Biochemist: A phenylalanine in a loop, with a cysteine right after it, marks this site on a Mov34/MPN/PAD-1 family protein from Gammaproteobacteria.

The target sequence is MDAITPENLKTMFEHGVRQYPQECCGMLFSNGGVHQATNIQQQLHEQNPEVYERGADMGYAFSISDIKLLANSFETPNPAVVIYHSHPDVGAYFSEEDKSKALFCGEPVYPVSYLVLDIRKGAPFGAKLFHFFDSDFHCTETFDEEGRRVNQLRTMST

The starting design, an 88-residue minibinder, is MLFFFRLSGSGDARELIRLFREAKIAWLDALEDMRKNGRSISELESILRKILEYLRKLKDENPENKDILQQMIDYFERKLEKIERRRR

The predicted pose of the binder on its target:
Amino acid sequence: MDAITPENLKTMFEHGVRQYPQECCGMLFSNGGVHQATNIQQQLHEQNPEVYERGADMGYAFSISDIKLLANSFETPNPAVVIYHSHPDVGAYFSEEDKSKALFCGEPVYPVSYLVLDIRKGAPFGAKLFHFFDSDFHCTETFDEEGRRVNQLRTMST
Amino acid sequence: MLFFFRLSGSGDARELIRLFREAKIAWLDALEDMRKNGRSISELESILRKILEYLRKLKDENPENKDILQQMIDYFERKLEKIERRRR
């Protein structure tokens, strides 16, 4: 993903550190611009815990205005290409909850890759990019805590 | 009144997912409007029924895509069930 640079990944890491121990969320556009969204998961959980069983420490949700920004971007020259969120203290993996939010009937809801930021004890530990192909999400890129790509794809097959 | 573009002859799952995103945005708009302008629960129910009516028509017209369209219907039926419980 050429749109991910050390500079904008640093911005995303700083967002994750500020929100720690809650999940952060946002978008990266094709020109490298980062939109740091407000994670409204905690408010949704508090308003209706039967529907939104997870708080912001274990989930994320975009506001209606951010959902519109995301969905409308695909008809522009500068579409969203990545949705990012952070995992506080659990590592950068694409969970079943993450997959359930990203898929509908086995198809991606948004034509984007997903970047998961590994934030532990208030510090960045790296990130992994997940892309949908062969009927599932696979890790296609790994980044260190300084935003540099790591050689060797340890999780490409999962 | 929700306005949906006619989806004739679509076999592409991506087109149906785009429709699903549009329907979800329409529903989320209705929820936000209720919070701001005091729409009744029955108005929310009416919007869901219009979405469901449209999706059922698409399913009938597009049998090749019935499974994905049925899951879209199920999604909005679950929202309608939650609203009907709150009216009790």

How do they meet?

Structural biologist: All structures and outcomes here are computed, not measured, and the outcomes judge the predicted interface. Binder helices 1 and 3 meet the target loop around that phenylalanine, F104. Helix 1 also runs past the target's helical I64 and K68, where binder D29 forms a salt bridge to K68.

Biochemist: What does the candidate I17->M + R87->A do?

Structural biologist: Binder I17 lies against target F104, E107 and V109, while R87 has no stable contact. Predicted affinity is much higher, and this becomes the running best. M17 keeps those partners and adds target P108, perhaps because a longer, flexible chain follows the loop better. A87 stays off the target, though neither mutation is isolated.

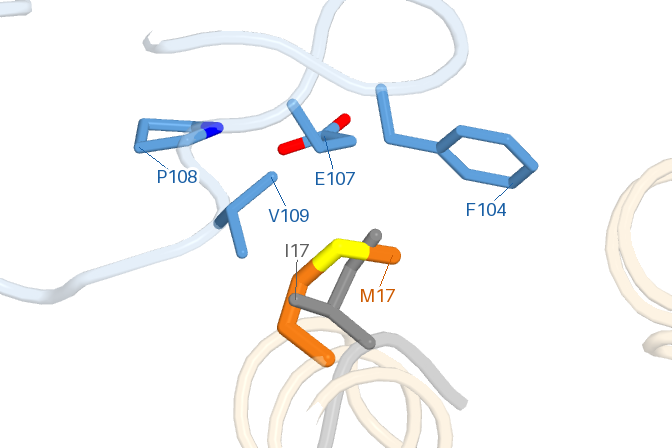
I17->M beside target F104, E107, P108 and V109, with the old side chain gray, the new one orange and target residues blue. Only one of the repeated predictions is pictured each time, with dashes for its possible hydrogen bonds; only those that persist from model to model count as bonds in the text.

Biochemist: And M17->V + F20->L?

Structural biologist: M17 lines that loop, and binder F20 rests on target F104. Predicted binding is sharply reduced, with no reliable placement of the binder. Shortening both side chains plausibly leaves F104 poorly covered.

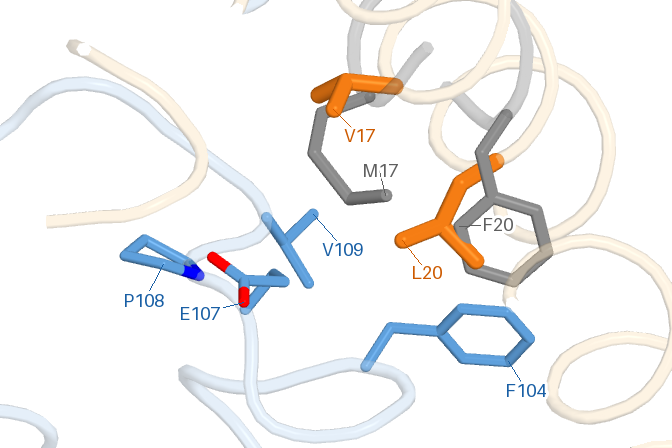
M17->V + F20->L near target F104, E107, P108 and V109.

Biochemist: What about K82->N?

Structural biologist: Binder K82 touches target V51 in the starting design but has no lasting partner in the running best. Predicted binding is essentially unchanged, so K82 stays. The asparagine finds no partner either.

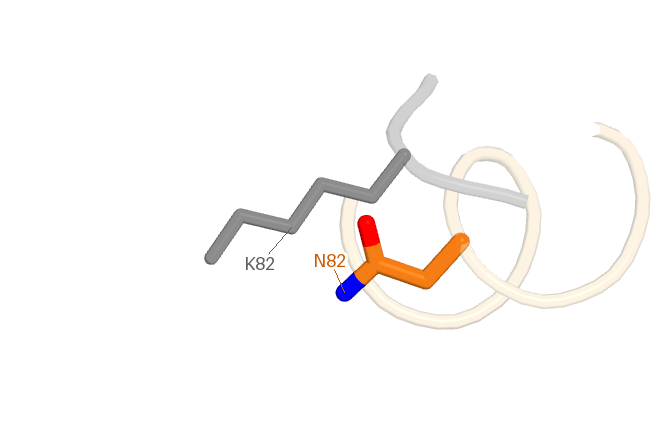
K82->N, with no target residue close enough to draw.

Biochemist: How does E32->I + I68->W fare?

Structural biologist: Binder E32 leans on target I64, and binder I68 grazes target F104 and C105. The calculation strongly disfavors the pair and settles on no dependable arrangement. Tryptophan may be too bulky beside the loop, but losing the glutamate could also matter.

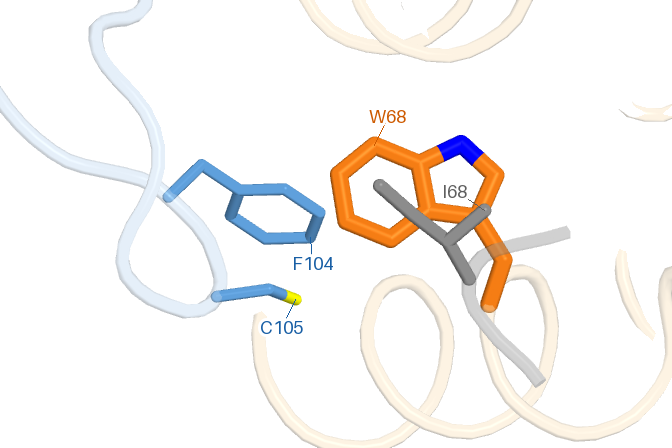
I68->W beside target F104 and C105.

Biochemist: Take I25->W + E32->V.

Structural biologist: Binder I25 nestles against target I67, K68 and A71, and E32 against I64. Predicted affinity falls steeply, and the docking is uncertain. An indole might crowd the target helix, though this candidate also puts a branched hydrophobic residue at 32, as the previous one does.

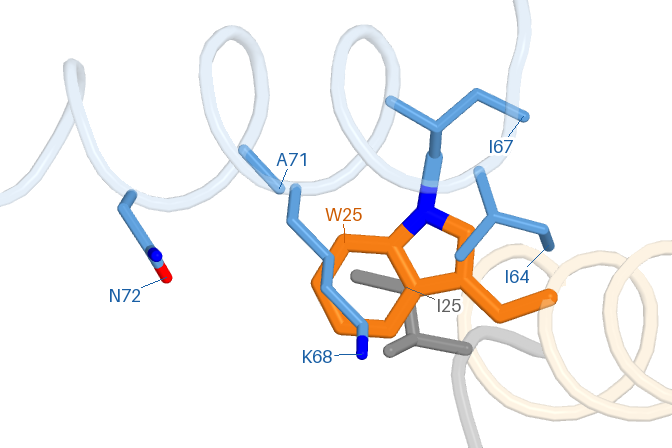
I25->W among target I64, I67, K68, A71 and N72.

Biochemist: What happens with A13->N + R21->Y?

Structural biologist: Binder A13 touches target E107. Binder R21 lies along target F74, V109 and Y110 and hydrogen-bonds to the V109 backbone. This candidate ranks far lower, without a trustworthy model of the complex. Tyrosine probably cannot reproduce the arginine's bond, although N13 may contribute.

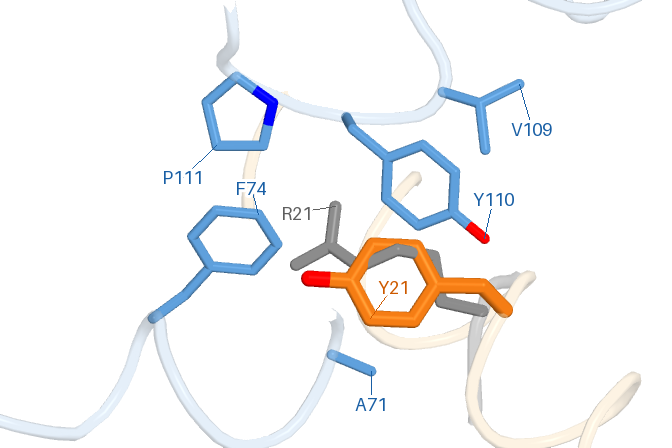
R21->Y near target A71, F74, V109, Y110 and P111.

Biochemist: And F20->H + R21->Y?

Structural biologist: These replace the binder's ring on target F104 and its bond to the V109 backbone. Predicted affinity is much lower, again with no convincing placement. The shared Y21 casts suspicion on losing the arginine, but polar histidine may also suit F104 poorly.

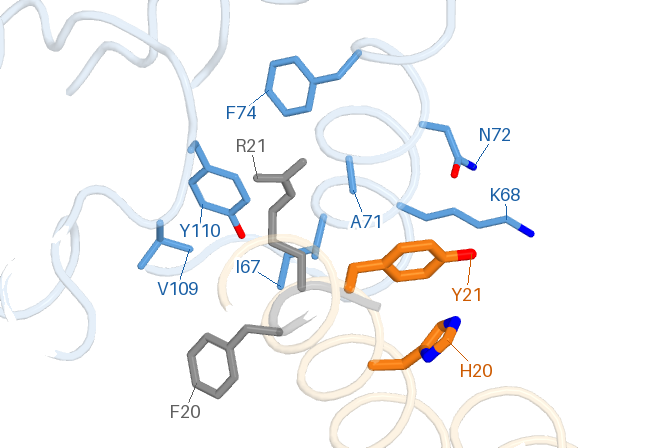
F20->H + R21->Y with target I67, K68, A71, N72, F74, V109 and Y110.

Biochemist: What does Y75->M change?

Structural biologist: Binder Y75, on helix 3, has no consistent target contact. The candidate ranks about level and is not kept. M75 brushes target F104, binder F20 gains V109 and binder I68 settles on F104, while I25 loses target I67. These small shifts may cancel.

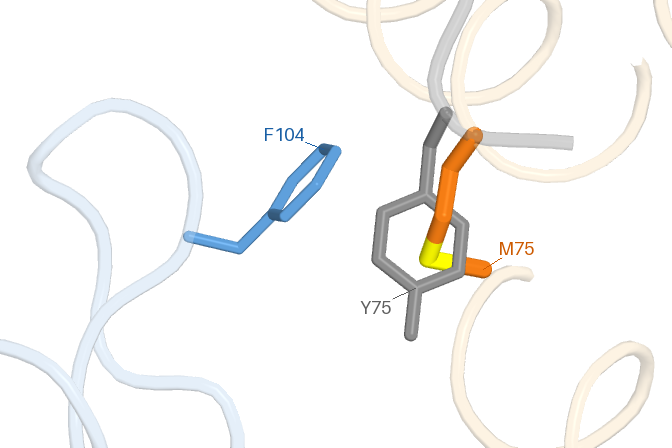
Y75->M beside target F104.

Biochemist: How about I47->T + Q71->R?

Structural biologist: Binder I47, on helix 2, is off the interface, while Q71 sits against target F104 and C105. Predicted binding is improved, making this the running best. R71 keeps both partners, T47 has none, and binder I25 loses target I67. Arginine might cover the aromatic ring better, but the contacts do not show why the pair helps.

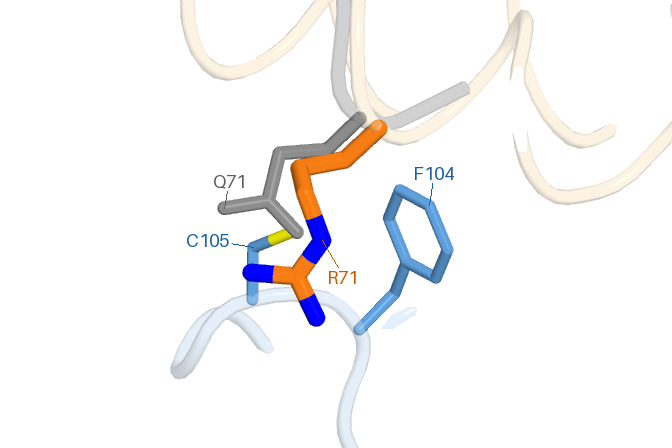
Q71->R beside target F104 and C105.

Biochemist: Where does L31->F + E32->K land?

Structural biologist: Binder L31 and E32 now both just skim target I64. Predicted affinity falls. F31 makes no steady contact, while K32 rests on I64. Every replacement of E32 so far comes in a losing pair, so its negative charge may be useful near this lysine-bearing target helix.

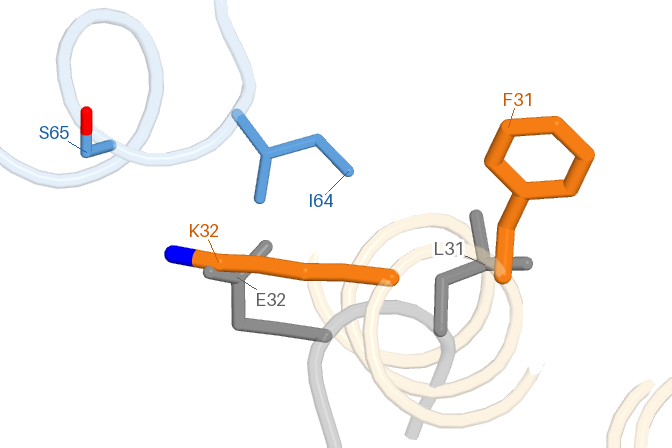
L31->F + E32->K near target I64 and S65.

Biochemist: And A13->K + R71->K?

Structural biologist: Binder A13 meets target E107, and R71 meets F104 and C105. Predicted affinity hardly moves, so neither mutation is carried forward. K13 adds a salt bridge to E107, and K71 keeps the arginine's partners. The bridge may gain little over contact with water, or the two mutations may offset each other.

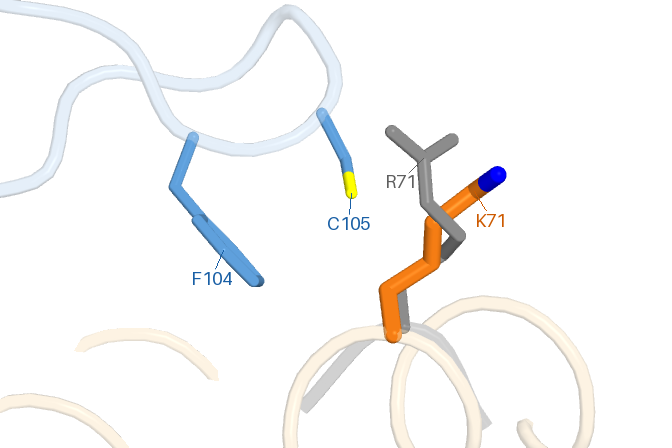
R71->K beside target F104 and C105.

Biochemist: What comes of F20->M + I25->V?

Structural biologist: Binder F20 contacts target F104, and I25 currently contacts target A71. The pair is disfavored by the calculation. M20 still reaches F104, and V25 meets K68 instead. Losing an aromatic face and a methyl group could loosen the fit at either spot.

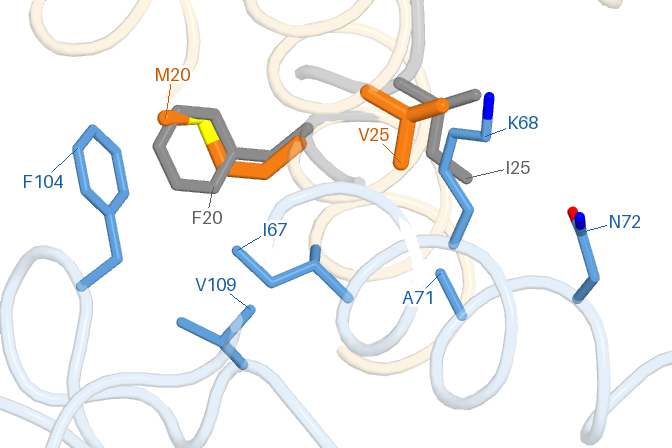
F20->M + I25->V with target I67, K68, A71, N72, F104 and V109.

Biochemist: What about L31->R alone?

Structural biologist: Binder L31 makes only glancing contact with target I64. The candidate ranks higher and becomes the running best. R31 lightly touches target Y52, and binder F20 gains V109, while I25 loses target A71 and L28 loses target I67. A long polar side chain may suit this edge, though such light contact hardly explains the gain.

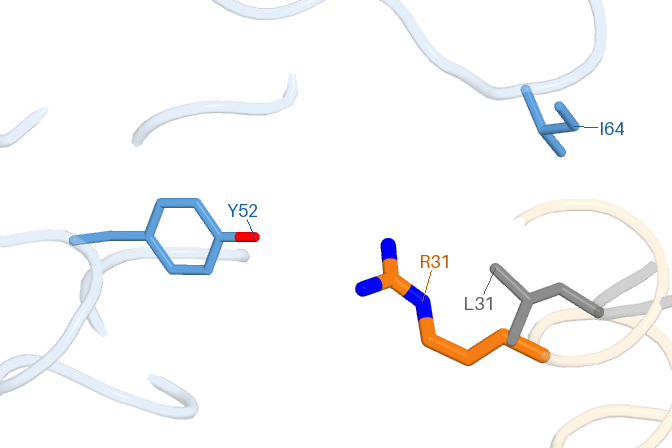
L31->R near target Y52 and I64.

Biochemist: How does I25->T + K36->F do?

Structural biologist: Binder I25 now presses on target I67 and K68, and K36 has no regular partner. Predicted binding is greatly reduced. T25 only brushes I67, K68 and A71, and F36 grazes target Q43. A smaller, polar residue probably weakens the hydrophobic fit at 25, though F36 may share the blame.

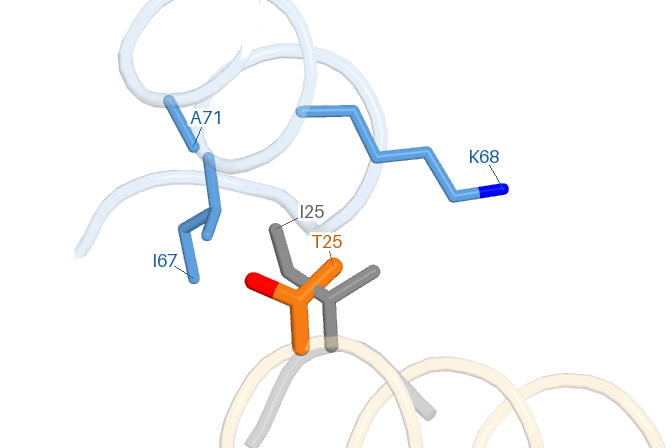
I25->T beside target I67, K68 and A71.

Biochemist: And R35->Y?

Structural biologist: Binder R35 makes no persistent contact with the target. Predicted binding is about the same, and the arginine stays. Tyrosine does not engage the target either, which may explain the indifference.

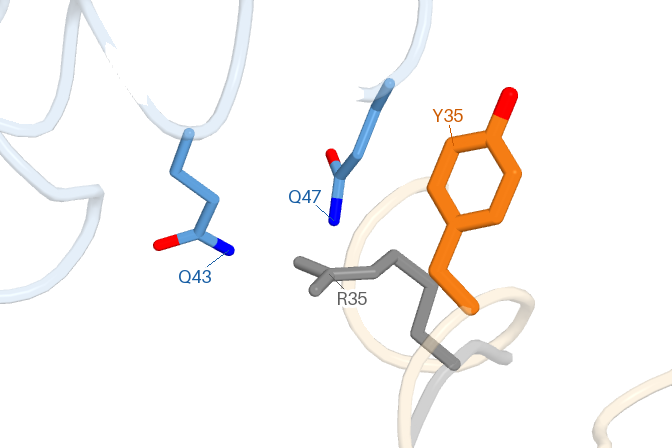
R35->Y near target Q43 and Q47.

Biochemist: Which design is best overall?

Structural biologist: The one carrying I17->M + L31->R + I47->T + Q71->R + R87->A. It ranks far higher than the start, with a confidently predicted interface.

Its sequence is MLFFFRLSGSGDARELMRLFREAKIAWLDAREDMRKNGRSISELESTLRKILEYLRKLKDENPENKDILQRMIDYFERKLEKIERRAR

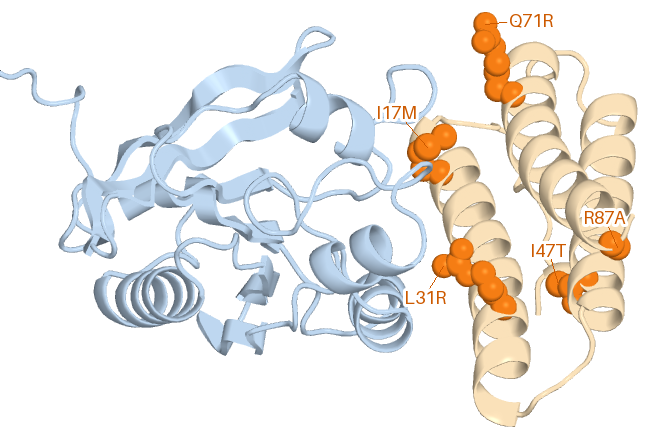
The whole final complex, with the target pale blue, the binder pale orange and side chains that differ from the start as orange spheres.

Biochemist: So what does this target want from a binder?

Structural biologist: The predictions favor surrounding target F104 with binder M17, F20, R71, M72 and Y75, with binder I68 against C105. That means a flexible hydrophobic chain at 17, an aromatic ring at 20 and a long side chain such as arginine at 71. They also favor keeping R21, which both covers target F74, V109 and Y110 and bonds to the loop's backbone.

Along the target helix, the favored arrangement has binder I25 against I67 and K68, L28 and E32 against I64, and D29 paired with K68. At the edge, arginine is preferred to leucine at binder position 31, while the swaps at 35 and 82 make little difference.

The calculations argue against shrinking binder residues 17 and 20, replacing F20, R21 or E32, putting tryptophan at 68, or making 25 bulkier, smaller or polar. Each of those warnings comes from paired mutations, so the blame on any single position remains an inference.